# Designing a minibinder against a Zixibacteria TNase-like protein

The target is a TNase-like domain-containing protein from a candidate division Zixibacteria bacterium, possibly just one domain of it.

Target sequence: MEKTFENVALVLDAQTFVADTDYGVIRLDKVMRPEHYNLDDGKLKRKLCKLIEGRKVEVNTIDTDRIGRRIAHVTVDGMSVNEIMRREIIRLYGCDNQKVIDN

Starting binder sequence: MSRLRERARRLRERIRRALDRLSPRADRPEARRYRRVFARLEEAYEQAERNGDREGERKLSAAFQFLVVAMRRD

Predicted structure:
Amino acid sequence: MEKTFENVALVLDAQTFVADTDYGVIRLDKVMRPEHYNLDDGKLKRKLCKLIEGRKVEVNTIDTDRIGRRIAHVTVDGMSVNEIMRREIIRLYGCDNQKVIDN
Amino acid sequence: MSRLRERARRLRERIRRALDRLSPRADRPEARRYRRVFARLEEAYEQAERNGDREGERKLSAAFQFLVVAMRRD
Repeated sequence: MEKTFENVALVLDAQTFVADTDYGVIRLDKVMRPEHYNLDDGKLKRKLCKLIEGRKVEVNTIDTDRIGRRIAHVTVDGMSVNEIMRREIIRLYGCDNQKVIDN
Repeated sequence: MSRLRERARRLRERIRRALDRLSPRADRPEARRYRRVFARLEEAYEQAERNGDREGERKLSAAFQFLVVAMRRD
């Protein structure tokens, strides 16, 4: 695992953003896109924007996926962004407890 | 290599056209952010091209693709 501090240049969707350092794409580990539930993820994207857009975040990269995205645990102000987003999915949709929370 | 670069070129053209459509119709902070990030992505991609950095080209092409998707939702 490798820790870096990144300015968030742009949030792309509910689990994905662009870092300012190398303009790479970072995906939040254990935050699943809720395709199975036909969810309106615009609310989730706005939540992530509110948490991290334009801010400096701690990125703990644990993997790189097949298309080159960094898979990471992300923290802002000592708070786990991954955990906050998992909780928000549960709050909005209620049906993801096992697939989202367990990770 | 020409296949990866050709895909990136097409994605960049799509983004440029989308940004041009946004500019005359709305002066929203989101549009300014997309424009800023796209400019930075292009700079990074051109640098990767000059240096022969294949991994950089691949990662930045993926970033262009994700940017296209994000702009369609807005």

All structures and binding effects described here are predicted by computation, and none has been measured.

## Binder helices 2 and 3

The first trial changes the binder's phenylalanine 66 to leucine and alanine 70 to arginine. Phe66 rests against the target's Val25, Ile67 and Arg69, and Ala70 against its Leu12. The variant ranks lower than its parent, the starting design, and has no reliable binding pose. Lost aromatic surface or a charge beside Leu12 could be responsible.

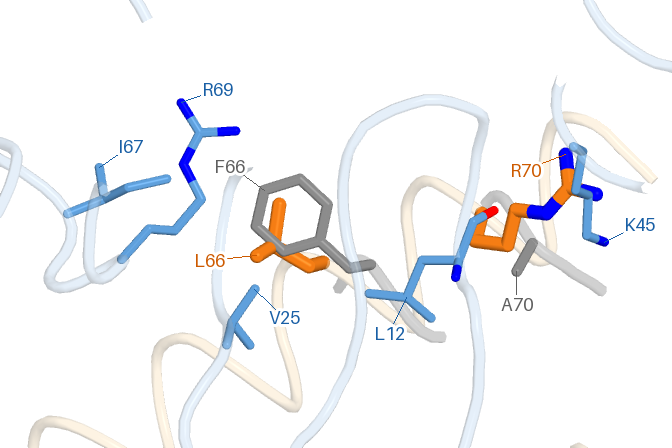
Phenylalanine 66 to leucine and alanine 70 to arginine near the target's Leu12, Val25, Ile67 and Arg69, with old side chains gray, new ones orange and target residues blue. In every panel, a dashed line is a polar contact in that particular model; a bond that most other predictions lack is treated as absent in the text.

Trial 2 changes arginine 33 to histidine and arginine 40 to histidine. The binder's Arg33 lies against the target's Glu53 and forms a salt bridge with it, while Arg40 leans on the target's Tyr23. The pair is predicted to be harmful, and the binder's placement becomes uncertain. Histidine, shorter and mostly uncharged, may substitute poorly at either site.

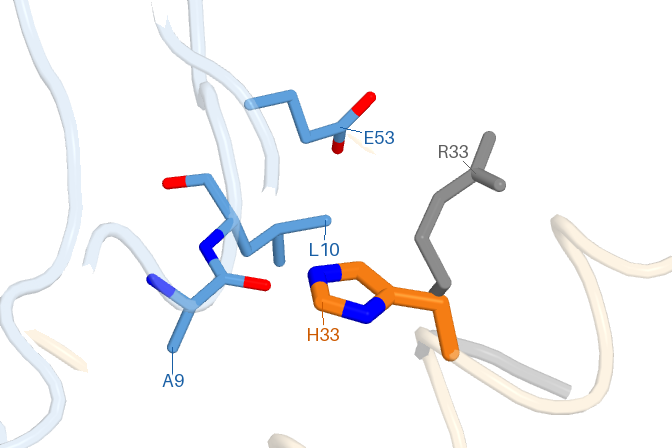
Arginine 33 to histidine, overlaid on the parent's pose, with the target's Ala9, Leu10 and Glu53.

Next, arginine 33 to isoleucine alters only the binder's partner for the target's Glu53. This is computed to be unfavorable, with no convincing pose. Isoleucine cannot form a salt bridge, so the result suggests that arginine's charge and reach matter here.

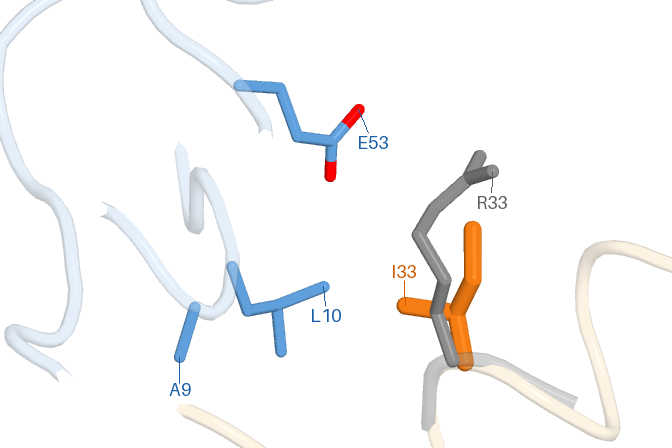
Arginine 33 to isoleucine, overlaid on the parent's pose, with the target's Ala9, Leu10 and Glu53.

Trial 4 combines arginine 33 to serine with tyrosine 34 to tryptophan. Beside Arg33's salt bridge, the binder's Tyr34 touches the target's Leu10 and hydrogen-bonds to its Lys45. The modelled interface deteriorates and the pose is again unresolved. Losing the salt bridge could be enough, so tryptophan's own effect is unknown.

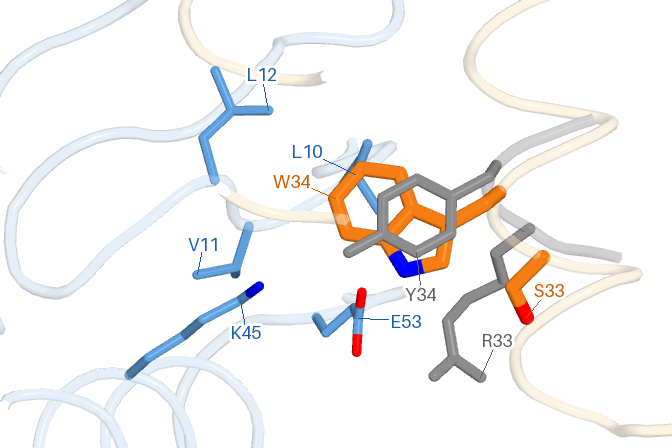
Arginine 33 to serine and tyrosine 34 to tryptophan, overlaid on the parent's pose, near the target's Leu10, Lys45 and Glu53.

Alanine 70 to methionine lengthens the binder side chain facing the target's Leu12. The variant ranks lower and cannot be placed with confidence. A flexible methionine may fit awkwardly where alanine sits snugly, though that does not rule out every larger residue.

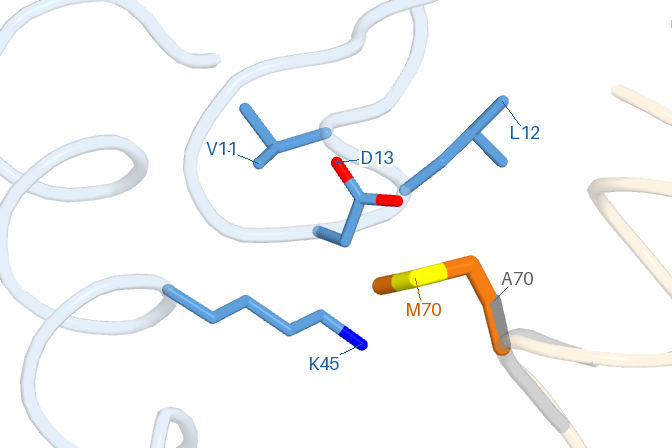
Alanine 70 to methionine, overlaid on the parent's pose, near the target's Leu12, Asp13 and Lys45.

## The target's strands and neighboring charges

Trial 6 changes the binder's arginine 73 to lysine. Arg73 lies near another positive charge, the target's own Arg33. The replacement is predicted to be harmless, without a clear benefit. Lys73 forms a salt bridge with the target's Asp41, and the binder's Lys59 with the target's Asp22, but the binder's Val37 loses touch with the target's Tyr23. Gains and losses may cancel, and the parent stays.

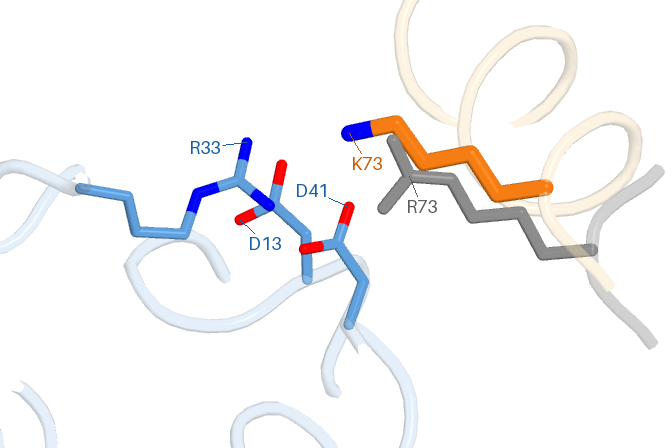
Arginine 73 to lysine, with the target's Asp13, Arg33 and Asp41.

Trial 7 pairs alanine 63 to methionine with alanine 70 to tyrosine. The binder's Ala63 only grazes the target's Tyr23 and Val25, while Ala70 meets its Leu12. The variant ranks level with the parent and is not kept. Met63 reaches Val25, and Tyr70 lies against Leu12 and Asp13, hydrogen-bonding to the latter. The binder's Glu30 gains a salt bridge to the target's Lys45, and its Tyr34 and Leu67 reach Leu12, but its Val37 leaves the target's Ala9. Bulk can apparently fit at position 70, perhaps helped by the hydrogen bond or by Met63.

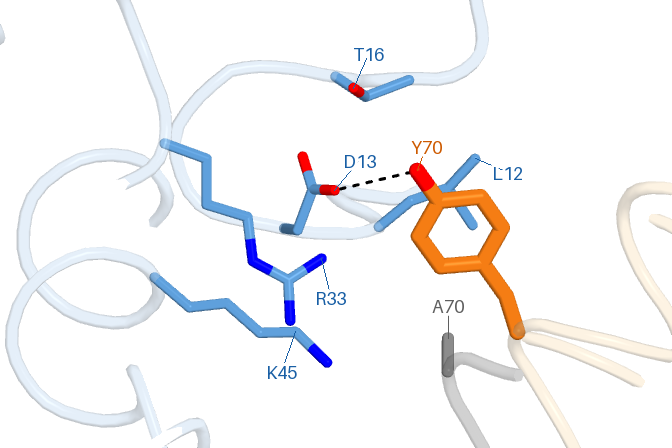
Alanine 70 to tyrosine, near the target's Leu12, Asp13 and Thr16.

Alanine 63 to leucine comes next, with arginine 73 to tryptophan. These binder positions sit at the fringe of the target's Tyr23 and Val25 and near its Arg33, respectively. The combination is computed to be unfavorable, leaving no dependable pose. Branched leucine might fit less easily than methionine, or tryptophan might suit its charged surroundings poorly.

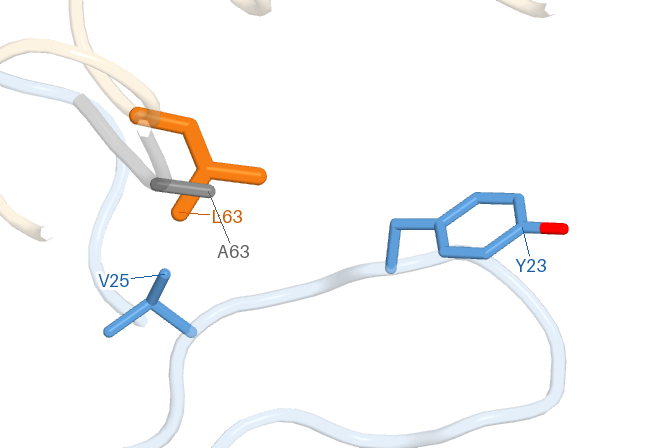
Alanine 63 to leucine, with the target's Tyr23 and Val25.

Valine 37 to phenylalanine enlarges a binder residue nestled against the target's Ala9, Leu10 and Tyr23. The modelled interface is about as good as before, so the parent remains. Phe37 keeps those contacts and adds the target's Val18, while the binder's Ala44 meets Tyr23. This patch seems to have room for a ring without rewarding it.

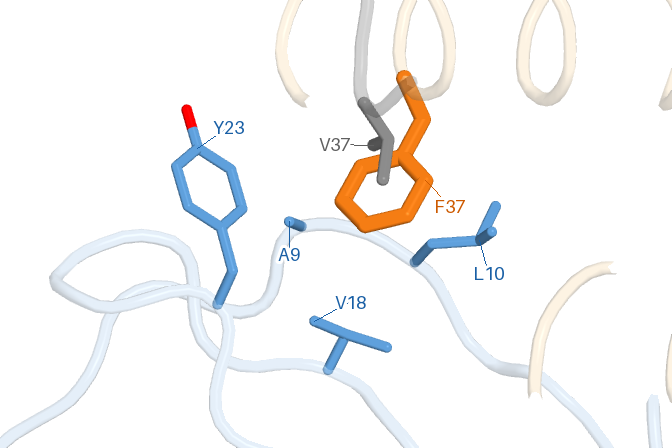
Valine 37 to phenylalanine, with the target's Ala9, Leu10, Val18 and Tyr23.

## Helix 3 between the target's Asp22 and Ile67

Trial 10 changes the binder's lysine 59, which rests on the target's Gly68, to arginine. The replacement is predicted to be helpful, and this variant becomes the parent. Arg59 lies against the target's Asp22, forming a salt bridge and a hydrogen bond to its backbone. Lysine also reaches Asp22 in trial 6, so arginine's advantage probably comes from its broad guanidinium group engaging side chain and backbone together.

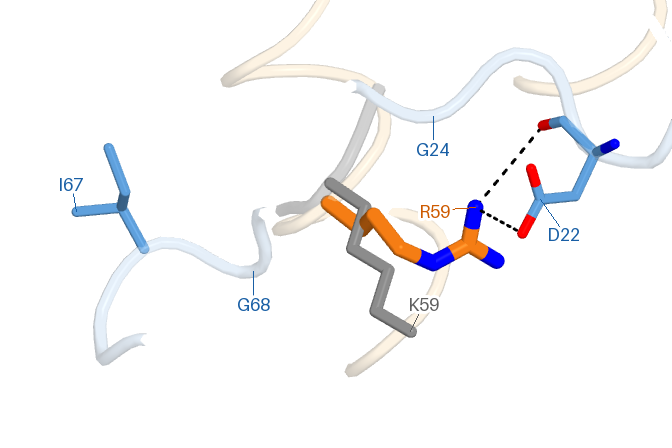
Lysine 59 to arginine, with the target's Asp22, Gly24, Ile67 and Gly68.

On this parent, trial 11 changes alanine 62 to serine and alanine 63 to aspartate. The first alanine brushes the target's Ile67, the second its Tyr23 and Val25. The variant ranks far lower, with no trustworthy pose. Polar groups may be costly to bury on this nonpolar surface, and both residues favor helices less than alanine does.

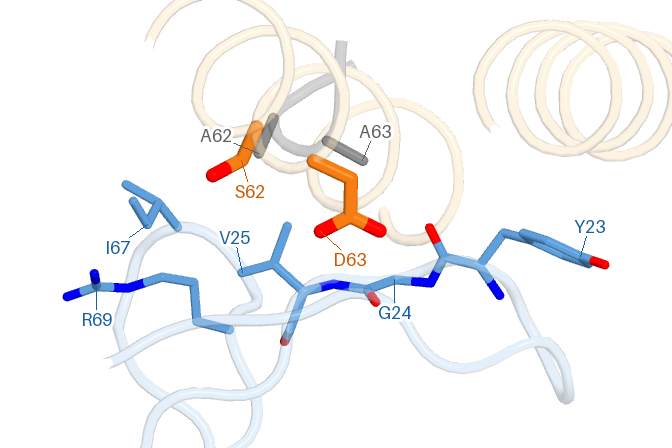
Alanine 62 to serine and alanine 63 to aspartate, overlaid on the parent's pose, near the target's Tyr23, Val25 and Ile67.

## Tyr34 and the target's Leu10

Trial 12 makes the replacements tyrosine 34 to asparagine and phenylalanine 66 to glutamine. In this parent, Tyr34 covers the target's Leu10, and Phe66 its Val25, Ile67 and Arg69. The modelled interface deteriorates sharply, and no clear pose emerges. Swapping both rings for polar amides probably removes much hydrophobic packing, though their shares cannot be separated.

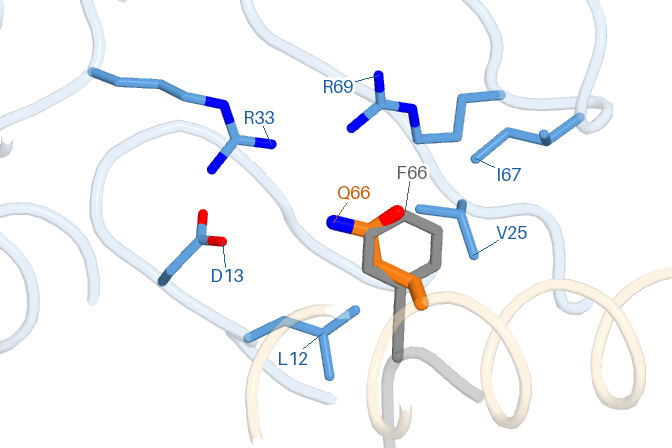
Phenylalanine 66 to glutamine, near the target's Val25, Ile67 and Arg69.

Tyrosine 34 to phenylalanine is then paired with arginine 58 to histidine. The binder's Tyr34 sits on the target's Leu10, while Arg58 has no lasting target contact. The pair is predicted to be very harmful, and the binder's position is uncertain. Tyrosine's hydroxyl may matter, although its starting hydrogen bond to the target's Lys45 is not seen in this parent. Arg58 might instead support the binder's helix.

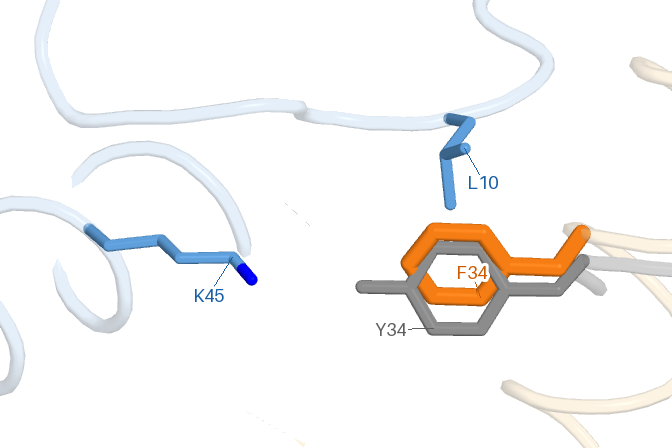
Tyrosine 34 to phenylalanine, with the target's Leu10 and Lys45.

Trial 14 changes tyrosine 34 to proline alone, at the same contact with the target's Leu10. It ranks lower and yields no credible pose. Proline gives up the aromatic ring and lacks a backbone amide hydrogen, so it may disturb both the packing and helix 2.

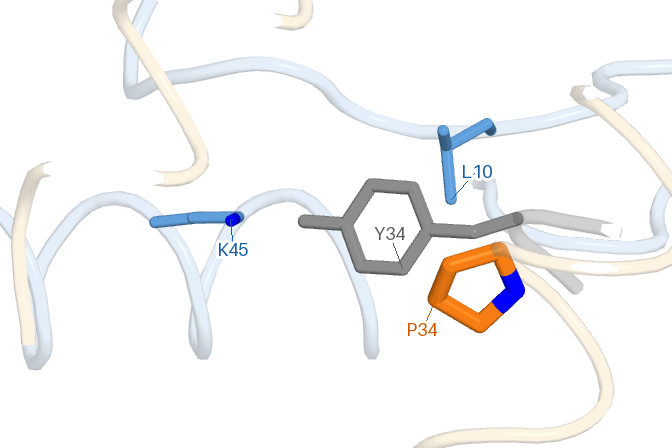
Tyrosine 34 to proline, with the target's Leu10 and Lys45.

Tyrosine 34 to isoleucine follows, with arginine 40 to methionine. Tyr34 contacts the target's Leu10, and Arg40 here both leans on the target's Tyr23 and hydrogen-bonds to it. This is computed to be strongly unfavorable, with the pose unsettled. Hydrophobic character alone seems insufficient at one or both positions.

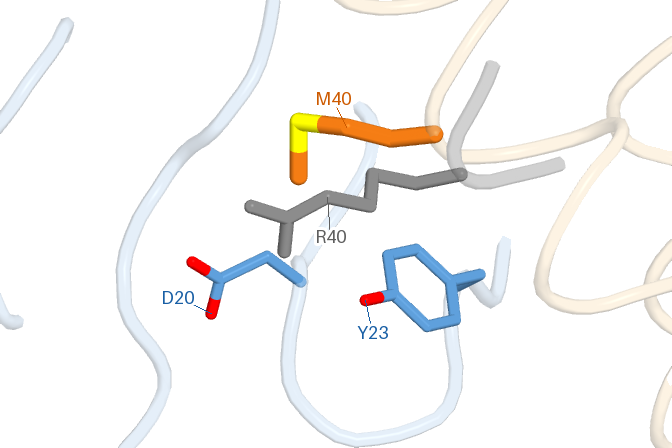
Arginine 40 to methionine, with the target's Asp20 and Tyr23.

## The rim of the interface

Trial 16 changes proline 29 to arginine and aspartate 74 to methionine. The binder's Pro29 makes no regular target contact, while its terminal Asp74 forms a salt bridge with the target's Lys45. The modelled interface improves, and both replacements pass into the new parent. Neither new residue holds a target contact, but the binder's Glu30 takes over the bridge to Lys45. That pairing also appears in trial 7 without a net gain, so the contacts do not fully explain the result.

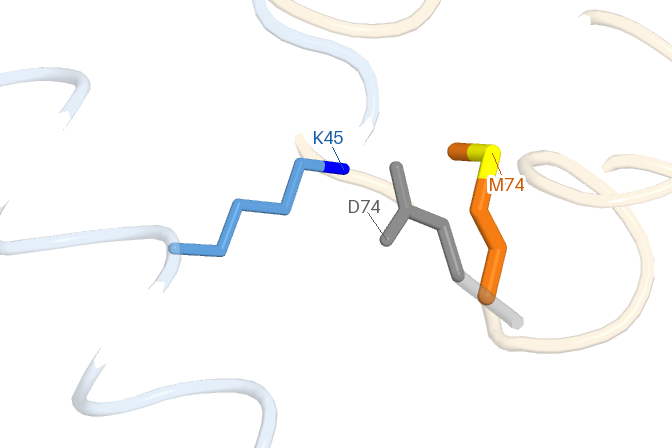
Aspartate 74 to methionine, with the target's Lys45.

Next come arginine 36 to glutamine and alanine 62 to methionine. The binder's Arg36 has no persistent target partner, and Ala62 skims the target's Ile67. The variant ranks lower than the parent. Met62 settles against Ile67 and Gln36 stays clear of the target, but the binder's Arg40 loses its hydrogen bond to the target's Tyr23. That loss may outweigh the added packing, and either replacement could cause it.

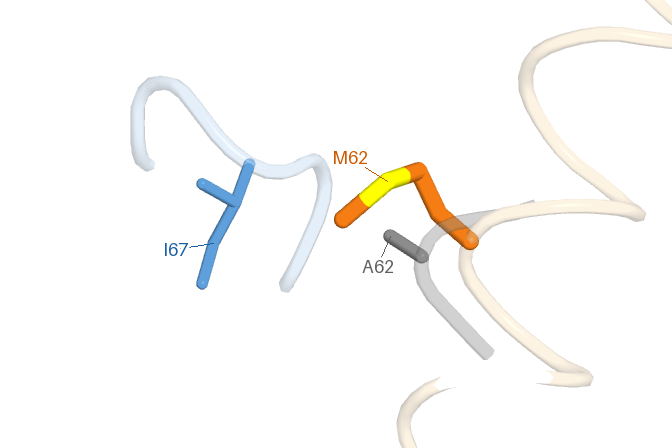
Alanine 62 to methionine, with the target's Ile67.

Leucine 60 to histidine alters a binder residue in light contact with the target's Asp22 and Tyr23. It is predicted to be roughly neutral and is not carried forward. His60 stays just as peripheral, which may explain the tolerance. Elsewhere, the binder's Tyr34 loses the hydrogen bond to the target's Lys45 present in this parent, and its Arg73 no longer sits near the target's Arg33.

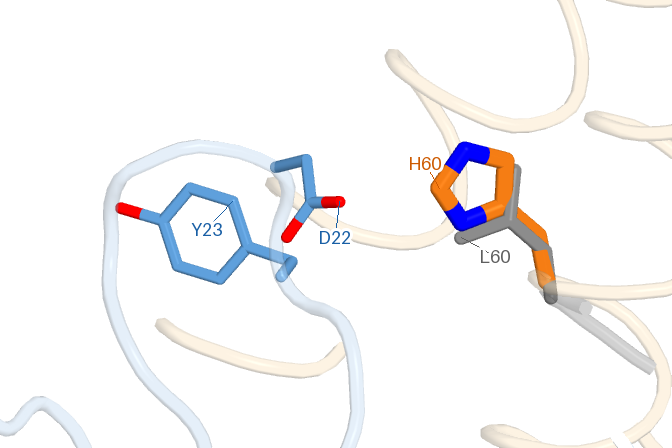
Leucine 60 to histidine, with the target's Asp22 and Tyr23.

Trial 19 combines leucine 41 to methionine with alanine 62 to isoleucine. The binder's Leu41 presses on the target's Tyr23, and Ala62 just reaches its Ile67. The variant ranks far higher, and both replacements are kept. Met41 maintains the Tyr23 contact, and Ile62 lies against the target's Gly68. The binder's Ala44 also meets Tyr23, and its Arg59 meets the target's Gly24. The helices probably seat more closely, though neither replacement can be credited alone.

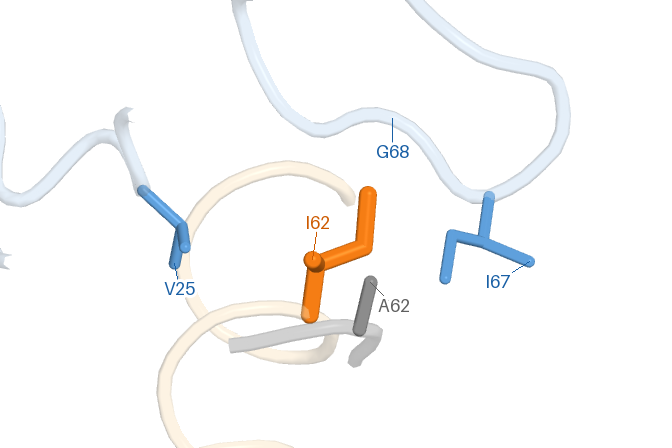
Alanine 62 to isoleucine, with the target's Val25, Ile67 and Gly68.

## What this target wants

The best design comes from trial 19. It carries Arg29, Met41, Arg59, Ile62 and Met74, ranks far higher than the start, and has a confidently predicted interface.

Final binder sequence: MSRLRERARRLRERIRRALDRLSPRADRREARRYRRVFARMEEAYEQAERNGDREGERRLSIAFQFLVVAMRRM

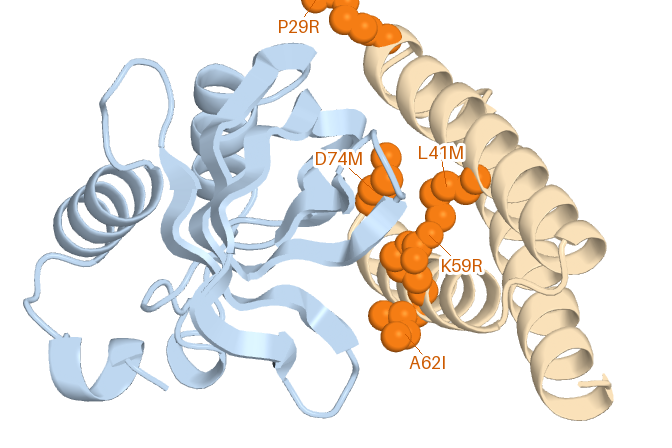
The final complex, with the target pale blue, the binder pale orange and side chains that differ from the start as orange spheres.

The predictions favor a hydrophobic center. The binder's Tyr34 and Val37 cover the target's Leu10, with Val37 also on Ala9, and its Arg40, Met41, Ala44 and Leu60 gather around the target's Tyr23. Its Ile62 and Phe66 cover the target's Val25 and the stretch from Ile67 to Arg69, while Ala70 meets Leu12. Every variant lacking Tyr34 or Phe66 ranks lower, although most carry a second replacement.

Around that center, the predictions favor matched charges. Arginines at binder positions 33 and 59 pair with the target's Glu53 and Asp22 and also hydrogen-bond to its backbone, and these have the clearest support from single replacements. The binder's Glu30 pairs with the target's Lys45, and its Arg73 with the target's Asp41.

The results argue against removing Arg33, placing proline at 34 or methionine at 70, and making 62 and 63 polar together. Phenylalanine at 37, histidine at 60 and lysine at 73 appear tolerated, but bring no predicted gain in binding.